# Mutating a helical minibinder against a Leptotrichia hofstadii glycosyltransferase

Target, a group 2 family glycosyltransferase from Leptotrichia hofstadii, or possibly one domain of it: MLMKLSVGIITFNEENRIGKTLDSVKGIADEIIVVDSGSNDRTVEIALAKGAKVFVEKWKGYGPQKNSVLKKCKGEWILLIDADEVISPQLKAKIKSIINSENPSGDVYKIKLRNIAFKKEIKFGGWDDYVIRLWKNGKVKINSREVHEQYQTDSQIKK

Starting design, an 83-residue minibinder: MSDEFFRYYARKAAQTIKRMAKYLREGSGKEEFEIEKKAAAFYLEQIAENFEELTEEQREAYRSLKSEFDKLSALGEDFFSKQ

Backbone model:
Amino acid sequence: MLMKLSVGIITFNEENRIGKTLDSVKGIADEIIVVDSGSNDRTVEIALAKGAKVFVEKWKGYGPQKNSVLKKCKGEWILLIDADEVISPQLKAKIKSIINSENPSGDVYKIKLRNIAFKKEIKFGGWDDYVIRLWKNGKVKINSREVHEQYQTDSQIKK
Amino acid sequence: MSDEFFRYYARKAAQTIKRMAKYLREGSGKEEFEIEKKAAAFYLEQIAENFEELTEEQREAYRSLKSEFDKLSALGEDFFSKQ
């Protein structure tokens, strides 16, 4: 099987959320990479049961932890999501269209936040914000800041 | 393997092995048993991959956990295959 899409997630104590997050990428993920920072609850057990490849690594900060995920992803495309994010059916279909296209319009994609279901709403206007979540492997770097990590690319960012 | 990571994996292995035993005593929960078994195997594998770096006390703890895991795995296979 060709490896089209790697879904990457960092986790810590998300036993109540990680299952739905992983379910929402079912059918589009060819591999799921979870880098867990030593969860004390059933996060790791649930991730393993849902078919994720799990790596337990000491917390190094948001940037380095996410880069650890990226280094493990072998897919042509990377979708990086938070452990409590559930992608909508509409977003799932769009991602599938992009990753299966012979000539996609771009290599790096921002995704509108309202197409990602949250357990807690984004307050006052956040629904219209776009965040980088999907890109061809190798086209985005995350700096090594422990907090306020930044995504860096030379590619044109599409919406 | 650091002592901190050994303690983490050993604790998680012990917890999941205990849950395997629980599901066998209850006589139901085949799916839940398999979830705990897969996780226990994962935790034990992390320890085993670093076996040469372990102290002898740590190796003995690993062997004890592995022995119990193997027993419960065999019992579960036998019991749940008959359902």

Every structure and binding outcome here is computed, and none is measured.

The site combines a polar target loop (G38, S39, N40, D41, R42), a helix (V44, E45, L48, A49) and a strand (V54, V56), with K58 just beyond. Binder helix 1 lies along the loop and reaches target V56, while helix 2 covers the target helix and V54. Both converge on target E45.

## Round 1: Y9T, R19I, Y43M

After Y9T, R19I and Y43M, the binder shows a large predicted loss in affinity relative to the starting design. No reliable pose emerges, so only the old contacts offer clues.

Binder Y9 rests on target V56, while binder R19 and Y43 engage target E45 through a salt bridge and a hydrogen bond. Threonine has less reach than tyrosine, and isoleucine and methionine are poor partners for a carboxylate, so any of these may contribute. The starting design stays.

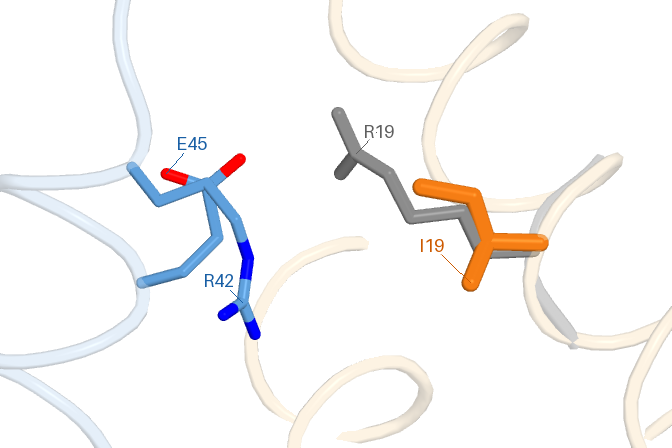
R19I overlaid on the earlier pose near target R42 and E45, with the old side chain gray, the new one orange and target residues blue. The close-ups each come from a single predicted structure, whose polar contacts are dashed; the discussion ignores those that don't recur across predictions.

## Round 2: R7N, Y43F, S67A

Against the starting design, the variant with R7N, Y43F and S67A wins on predicted binding. Binder F43 loses the hydrogen bond to target E45 but still lies against V44 and E45, so the hydroxyl appears dispensable.

Binder positions 7 and 67 make no lasting target contact before or after. Y43F is the visible interface change, but its effect is not isolated. All three mutations carry forward.

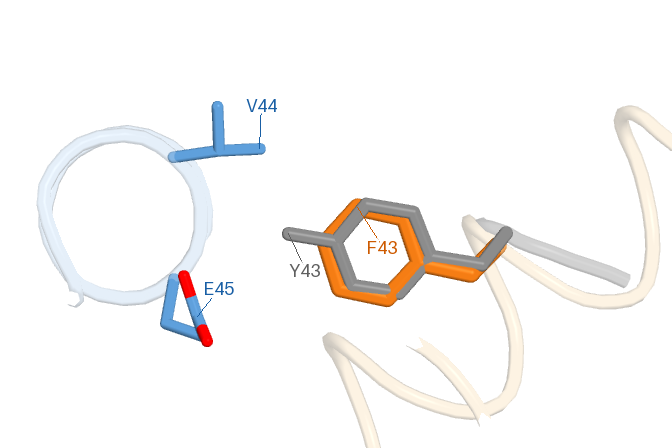
Y43F beside target V44 and E45.

## Round 3: F5Y, R19M, F42Y

F5Y, R19M and F42Y versus the best design so far: predicted weaker. Binder Y5 gains a hydrogen bond to the backbone of target K58, but M19 gives up the salt bridge to target E45 and the packing against R42.

Binder Y42 keeps target L48 and hydrogen-bonds to the V54 backbone, while losing the packing against V44 and V54. Binder T16 and K38 also lose packing. The new hydrogen bonds apparently do not repay these losses.

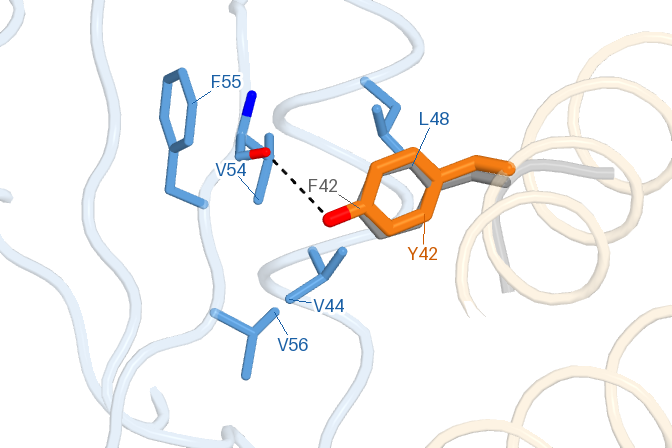
F42Y among target V44, L48, V54 and V56.

## Round 4: F5W, Y8R, F43L

After F5W, Y8R and F43L, the binder is expected to lose much of its affinity relative to the best design so far. It cannot be placed with confidence.

Beforehand, binder Y8 covers target G38 and V56 and hydrogen-bonds to the S39 backbone. A flat ring suits the exposed backbone at a glycine, and flexible arginine may fit less well. F43L also removes a ring from target V44, while F5W enlarges a marginal contact residue.

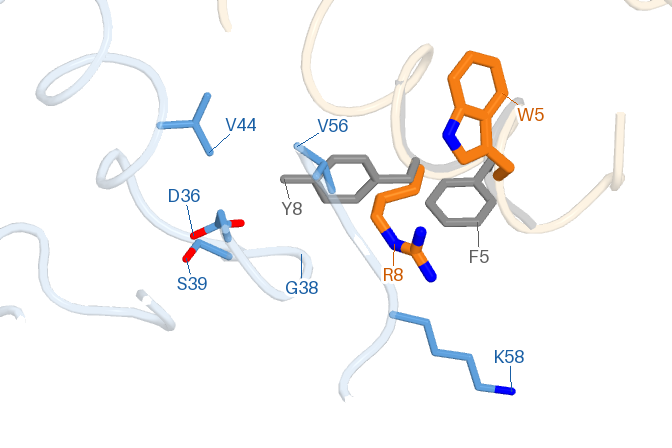
Y8R and F5W overlaid on the earlier pose near target G38, S39, V56 and K58.

## Round 5: Y9E, F42R, F43Y

Against the best design so far, Y9E, F42R and F43Y together lose heavily on predicted binding. The new pose is uncertain.

Binder Y9 and F42 had covered the hydrophobic patch of target V44, L48, V54 and V56. Charged replacements would have to shed water there with little compensation. That seems a likelier cause than F43Y, which restores the starting residue.

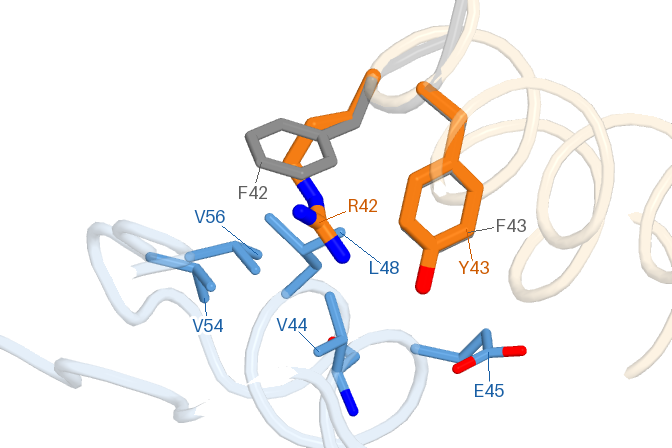
F42R and F43Y overlaid on the earlier pose near target V44, E45, L48 and V54.

## Round 6: K12Y, K38L, A39K

K12Y, K38L and A39K versus the best design so far: predicted far weaker. No dependable complex results.

K12Y removes a charge paired with target E45, along with the amine that bonds to the D41 backbone. Binder L38 cannot reproduce lysine's hydrogen bond to the backbone of target L48. Binder A39 sits directly against target E45, where lysine may be too large despite its complementary charge.

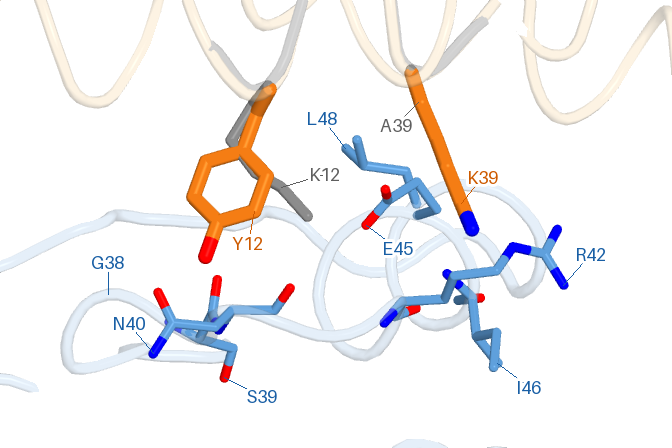
K12Y and A39K overlaid on the earlier pose near target S39, R42, E45 and L48.

## Round 7: F5Y, K12R, A39M

After F5Y, K12R and A39M, computed affinity falls far below that of the best design so far. Again the pose is unresolved.

Binder F5 only grazes target V56 and K58, and K12R preserves the charge facing target E45. Crowding by A39M is therefore a plausible cause, since methionine must fit where a methyl group meets the target helix.

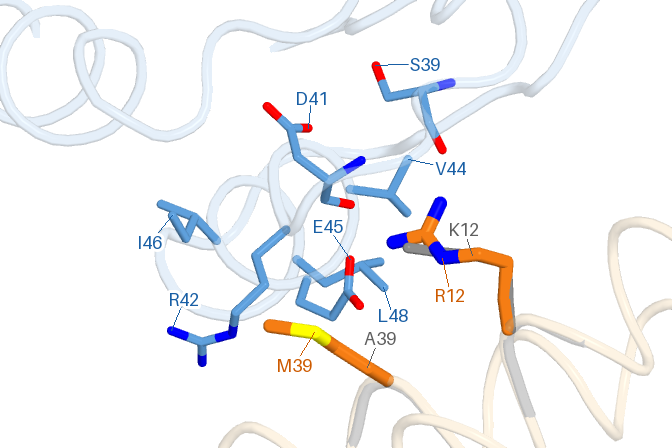
K12R and A39M overlaid on the earlier pose near target S39, D41, E45 and L48.

## Round 8: F5Y, Y9I, E36Q

Against the best design so far, the variant with F5Y, Y9I and E36Q loses on modelled binding. Binder I9 no longer holds target V56, and neutral Q36 only brushes target R42, with which glutamate had formed a salt bridge. Binder Y5 stays peripheral.

Binder F42 picks up target V56, while F43 slips off target E45. The lost ring and the lost charge pair could each account for the decline.

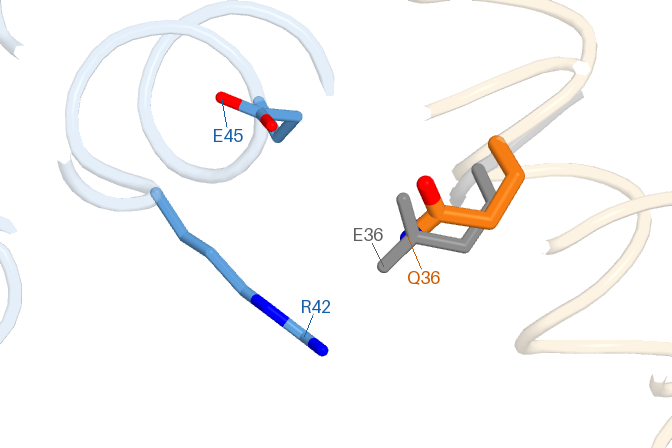
E36Q beside target R42 and E45.

## Round 9: Y8M, K38E, A39V

Y8M, K38E and A39V versus the best design so far: predicted much weaker. Binder M8 settles on target N40, abandoning tyrosine's contacts with G38, S39 and V56. Binder E38 loses the hydrogen bond to target L48, and V39 meets target L48 instead of E45.

Binder F42 gains target V56, but binder Y9 leaves it, T16 loses its packing on target E45, and R19 loses its salt bridge. Such widespread changes suggest that the binder shifts on the site.

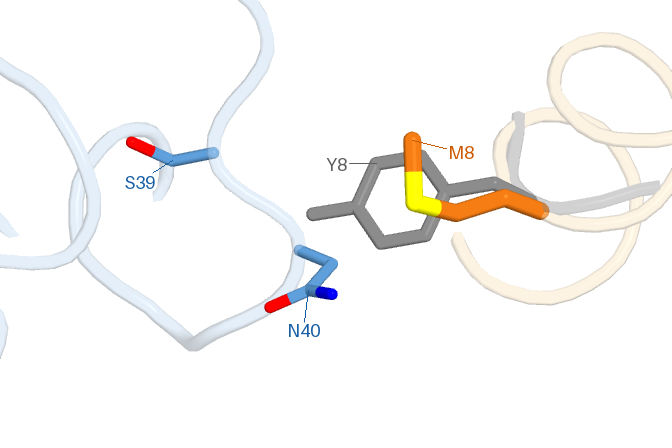
Y8M near target S39 and N40, with the old binder overlaid on the new pose.

## Round 10: K12R, E36N, F43H

After K12R, E36N and F43H, the binder shows a steep predicted drop in affinity from the best design so far. Its placement is too uncertain to assign contacts.

E36N removes the charge paired with target R42, and F43H offers a more polar ring to hydrophobic target V44. Either could be costly, and the effect of the conservative K12R cannot be separated from theirs.

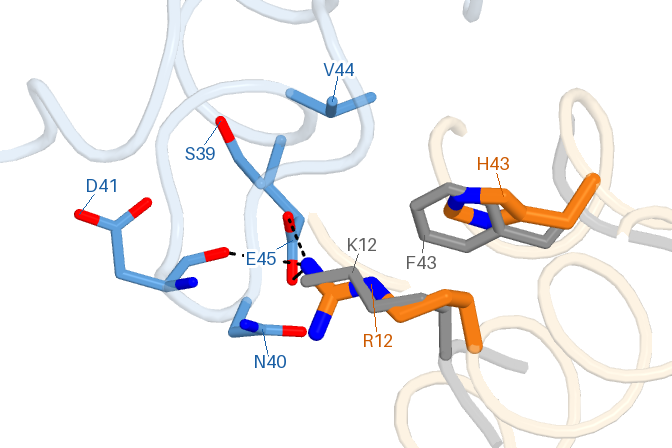
K12R and F43H near target S39, D41, V44 and E45.

## Round 11: K12L, K38S, F43W

Against the best design so far, K12L, K38S and F43W lose on predicted binding by a wide margin. No convincing pose appears.

Leucine at binder position 12 can neither pair with target E45 nor bond to the D41 backbone. K38S shortens the reach toward target L48, and tryptophan may overfill the space beside target V44 and E45.

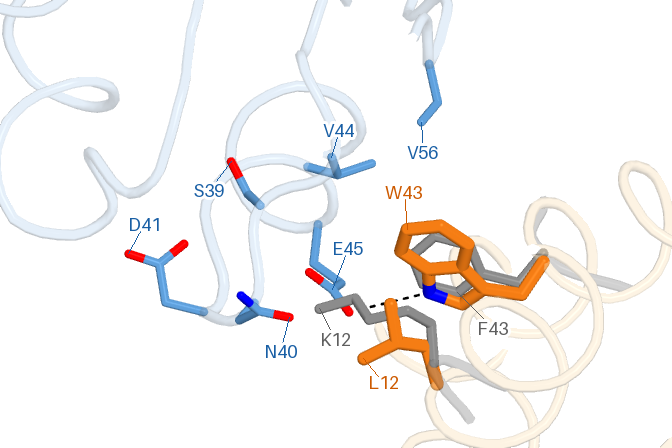
F43W and K12L near target D41, V44, E45 and V56.

## Round 12: F5M, K12R, E60S

F5M, K12R and E60S versus the best design so far: predicted stronger. Binder R12 keeps the salt bridge to target E45 and the bond to the D41 backbone, and adds a bond to the S39 backbone. Arginine's broad guanidinium group suits a site with several neighboring acceptors.

Binder M5 just grazes target V56, and position 60 stays off the interface. Binder F42 gains target V56 as F43 loses target E45. K12R is the most visible explanation, though unproven, which suggests that its companions drive the losses in rounds 7 and 10. All three mutations carry forward.

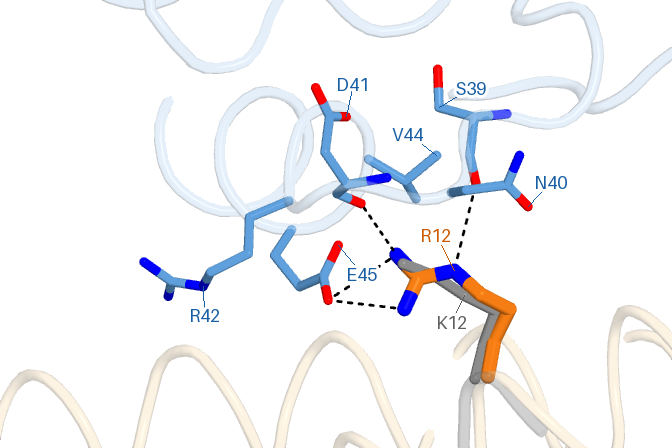
K12R beside target S39, N40, D41 and E45.

## Round 13: E4Q, Y8W, F43A

After E4Q, Y8W and F43A, expected affinity is far lower than for the best design so far. The binder finds no trustworthy pose.

F43A strips away the ring covering target V44. Y8W stays aromatic but adds bulk and lacks the hydroxyl for the target S39 backbone. Binder E4 had only skimmed target K58, making E4Q a less likely cause.

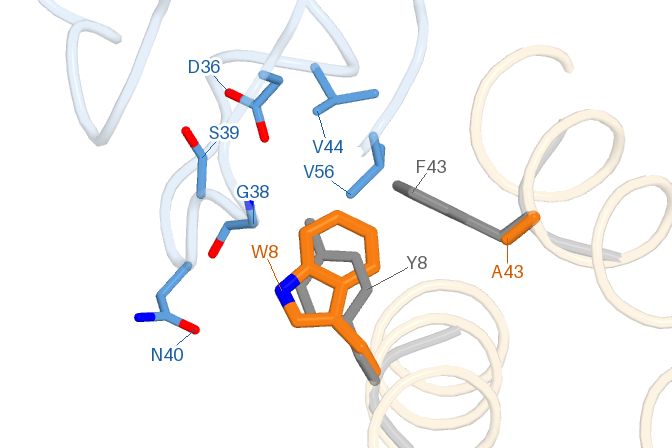
Y8W and F43A overlaid on the earlier pose near target G38, S39, V44 and V56.

## Round 14: K38T, E49D, N50A

Against the best design so far, the variant with K38T, E49D and N50A wins on computed binding. Binder T38 makes only glancing contact with target L48, giving up lysine's packing and backbone hydrogen bond. Binder positions 49 and 50 have no persistent target contact in either form.

The contacts do not explain the gain, but they indicate that the lysine is dispensable. All three mutations carry forward.

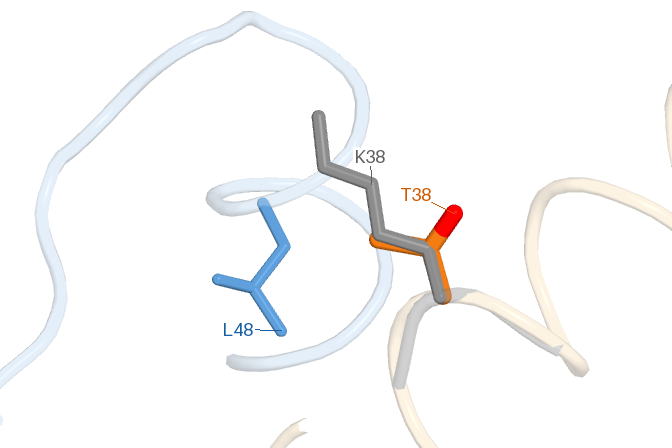
K38T beside target L48.

## Round 15: Y8Q, Q15T, F42W

Y8Q, Q15T and F42W versus the best design so far: predicted far weaker. The complex cannot be modelled reliably.

Binder F42 had fitted against target V44, L48, V54 and V56, where tryptophan may be too bulky. Y8Q takes the ring away from target G38, S39 and V56. Q15T alters only a faint contact with target N40.

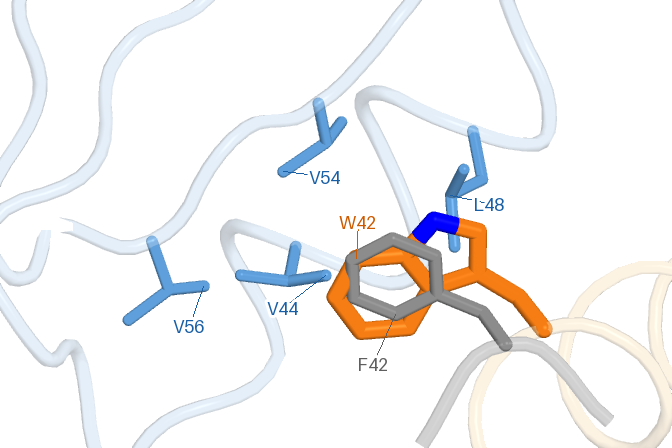
F42W among target V44, L48, V54 and V56.

## Round 16: S28K, Q46N, A74E

After S28K, Q46N and A74E, predicted affinity is about level with the best design so far. These binder positions lie in a loop, helix 2 and helix 3, respectively. None steadily engages the target before or after, consistent with the tie. The mutations are not kept.

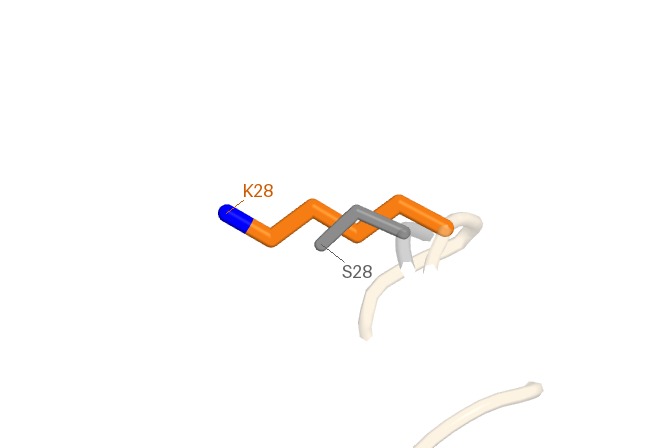
S28K, with no target residue near enough to draw.

## Round 17: Q15E, E45Q, R59Q

Against the best design so far, binder mutations Q15E, E45Q and R59Q roughly tie on predicted binding. Q15E drops a light touch on target N40, apparently at little cost. Binder positions 45 and 59 remain outside the interface. The mutations are not kept.

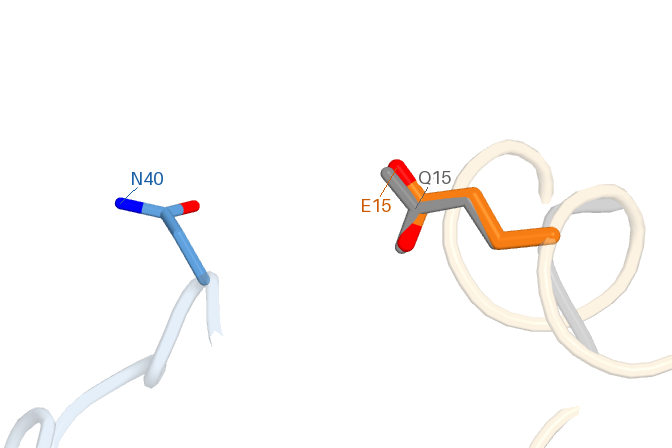
Q15E near target N40.

## The resulting design

The overall best comes from round 14, with a confidently modelled interface and far better predicted binding than the start. It carries F5M, R7N, K12R, K38T, Y43F, E49D, N50A, E60S and S67A.

Final sequence: MSDEMFNYYARRAAQTIKRMAKYLREGSGKEEFEIEKTAAAFFLEQIADAFEELTEEQRSAYRSLKAEFDKLSALGEDFFSKQ

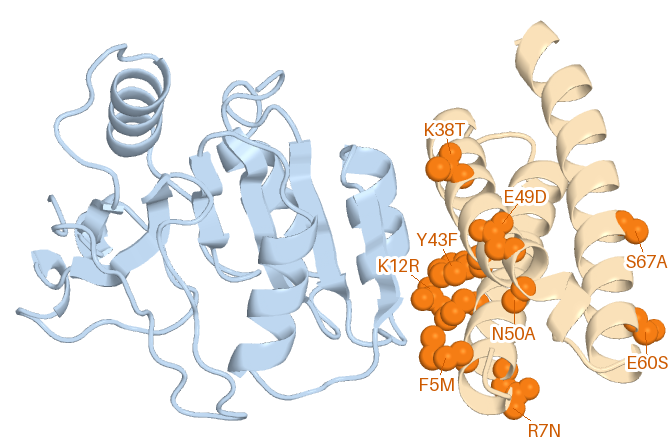
The final complex, with the target pale blue, the binder pale orange and side chains that differ from the start as orange spheres.

## What this target wants from a binder

Because the mutations come in groups, preferences at single positions are inferences.

On the hydrophobic patch, the predictions favor phenylalanine at binder position 42, against target V44, L48, V54 and V56, and at position 43, against target V44, where tyrosine is also tolerated. They favor binder Y9 on target V56 and binder Y8 across target G38, S39 and V56.

On the polar side, they favor binder R12 linking the target loop backbone to E45. Binder R19 also pairs with that glutamate, while T16, I35 and a small A39 pack around it. Binder E36 pairs with target R42, binder E4 with target K58, and binder R11 hydrogen-bonds to target N40.

The predictions disfavor designs that enlarge binder A39, remove the charge at binder positions 12, 19 or 36, or replace the rings at 8, 9, 42 and 43 with charged, nonaromatic or bulkier side chains. Binder positions 5, 15 and 38 leave more room for change.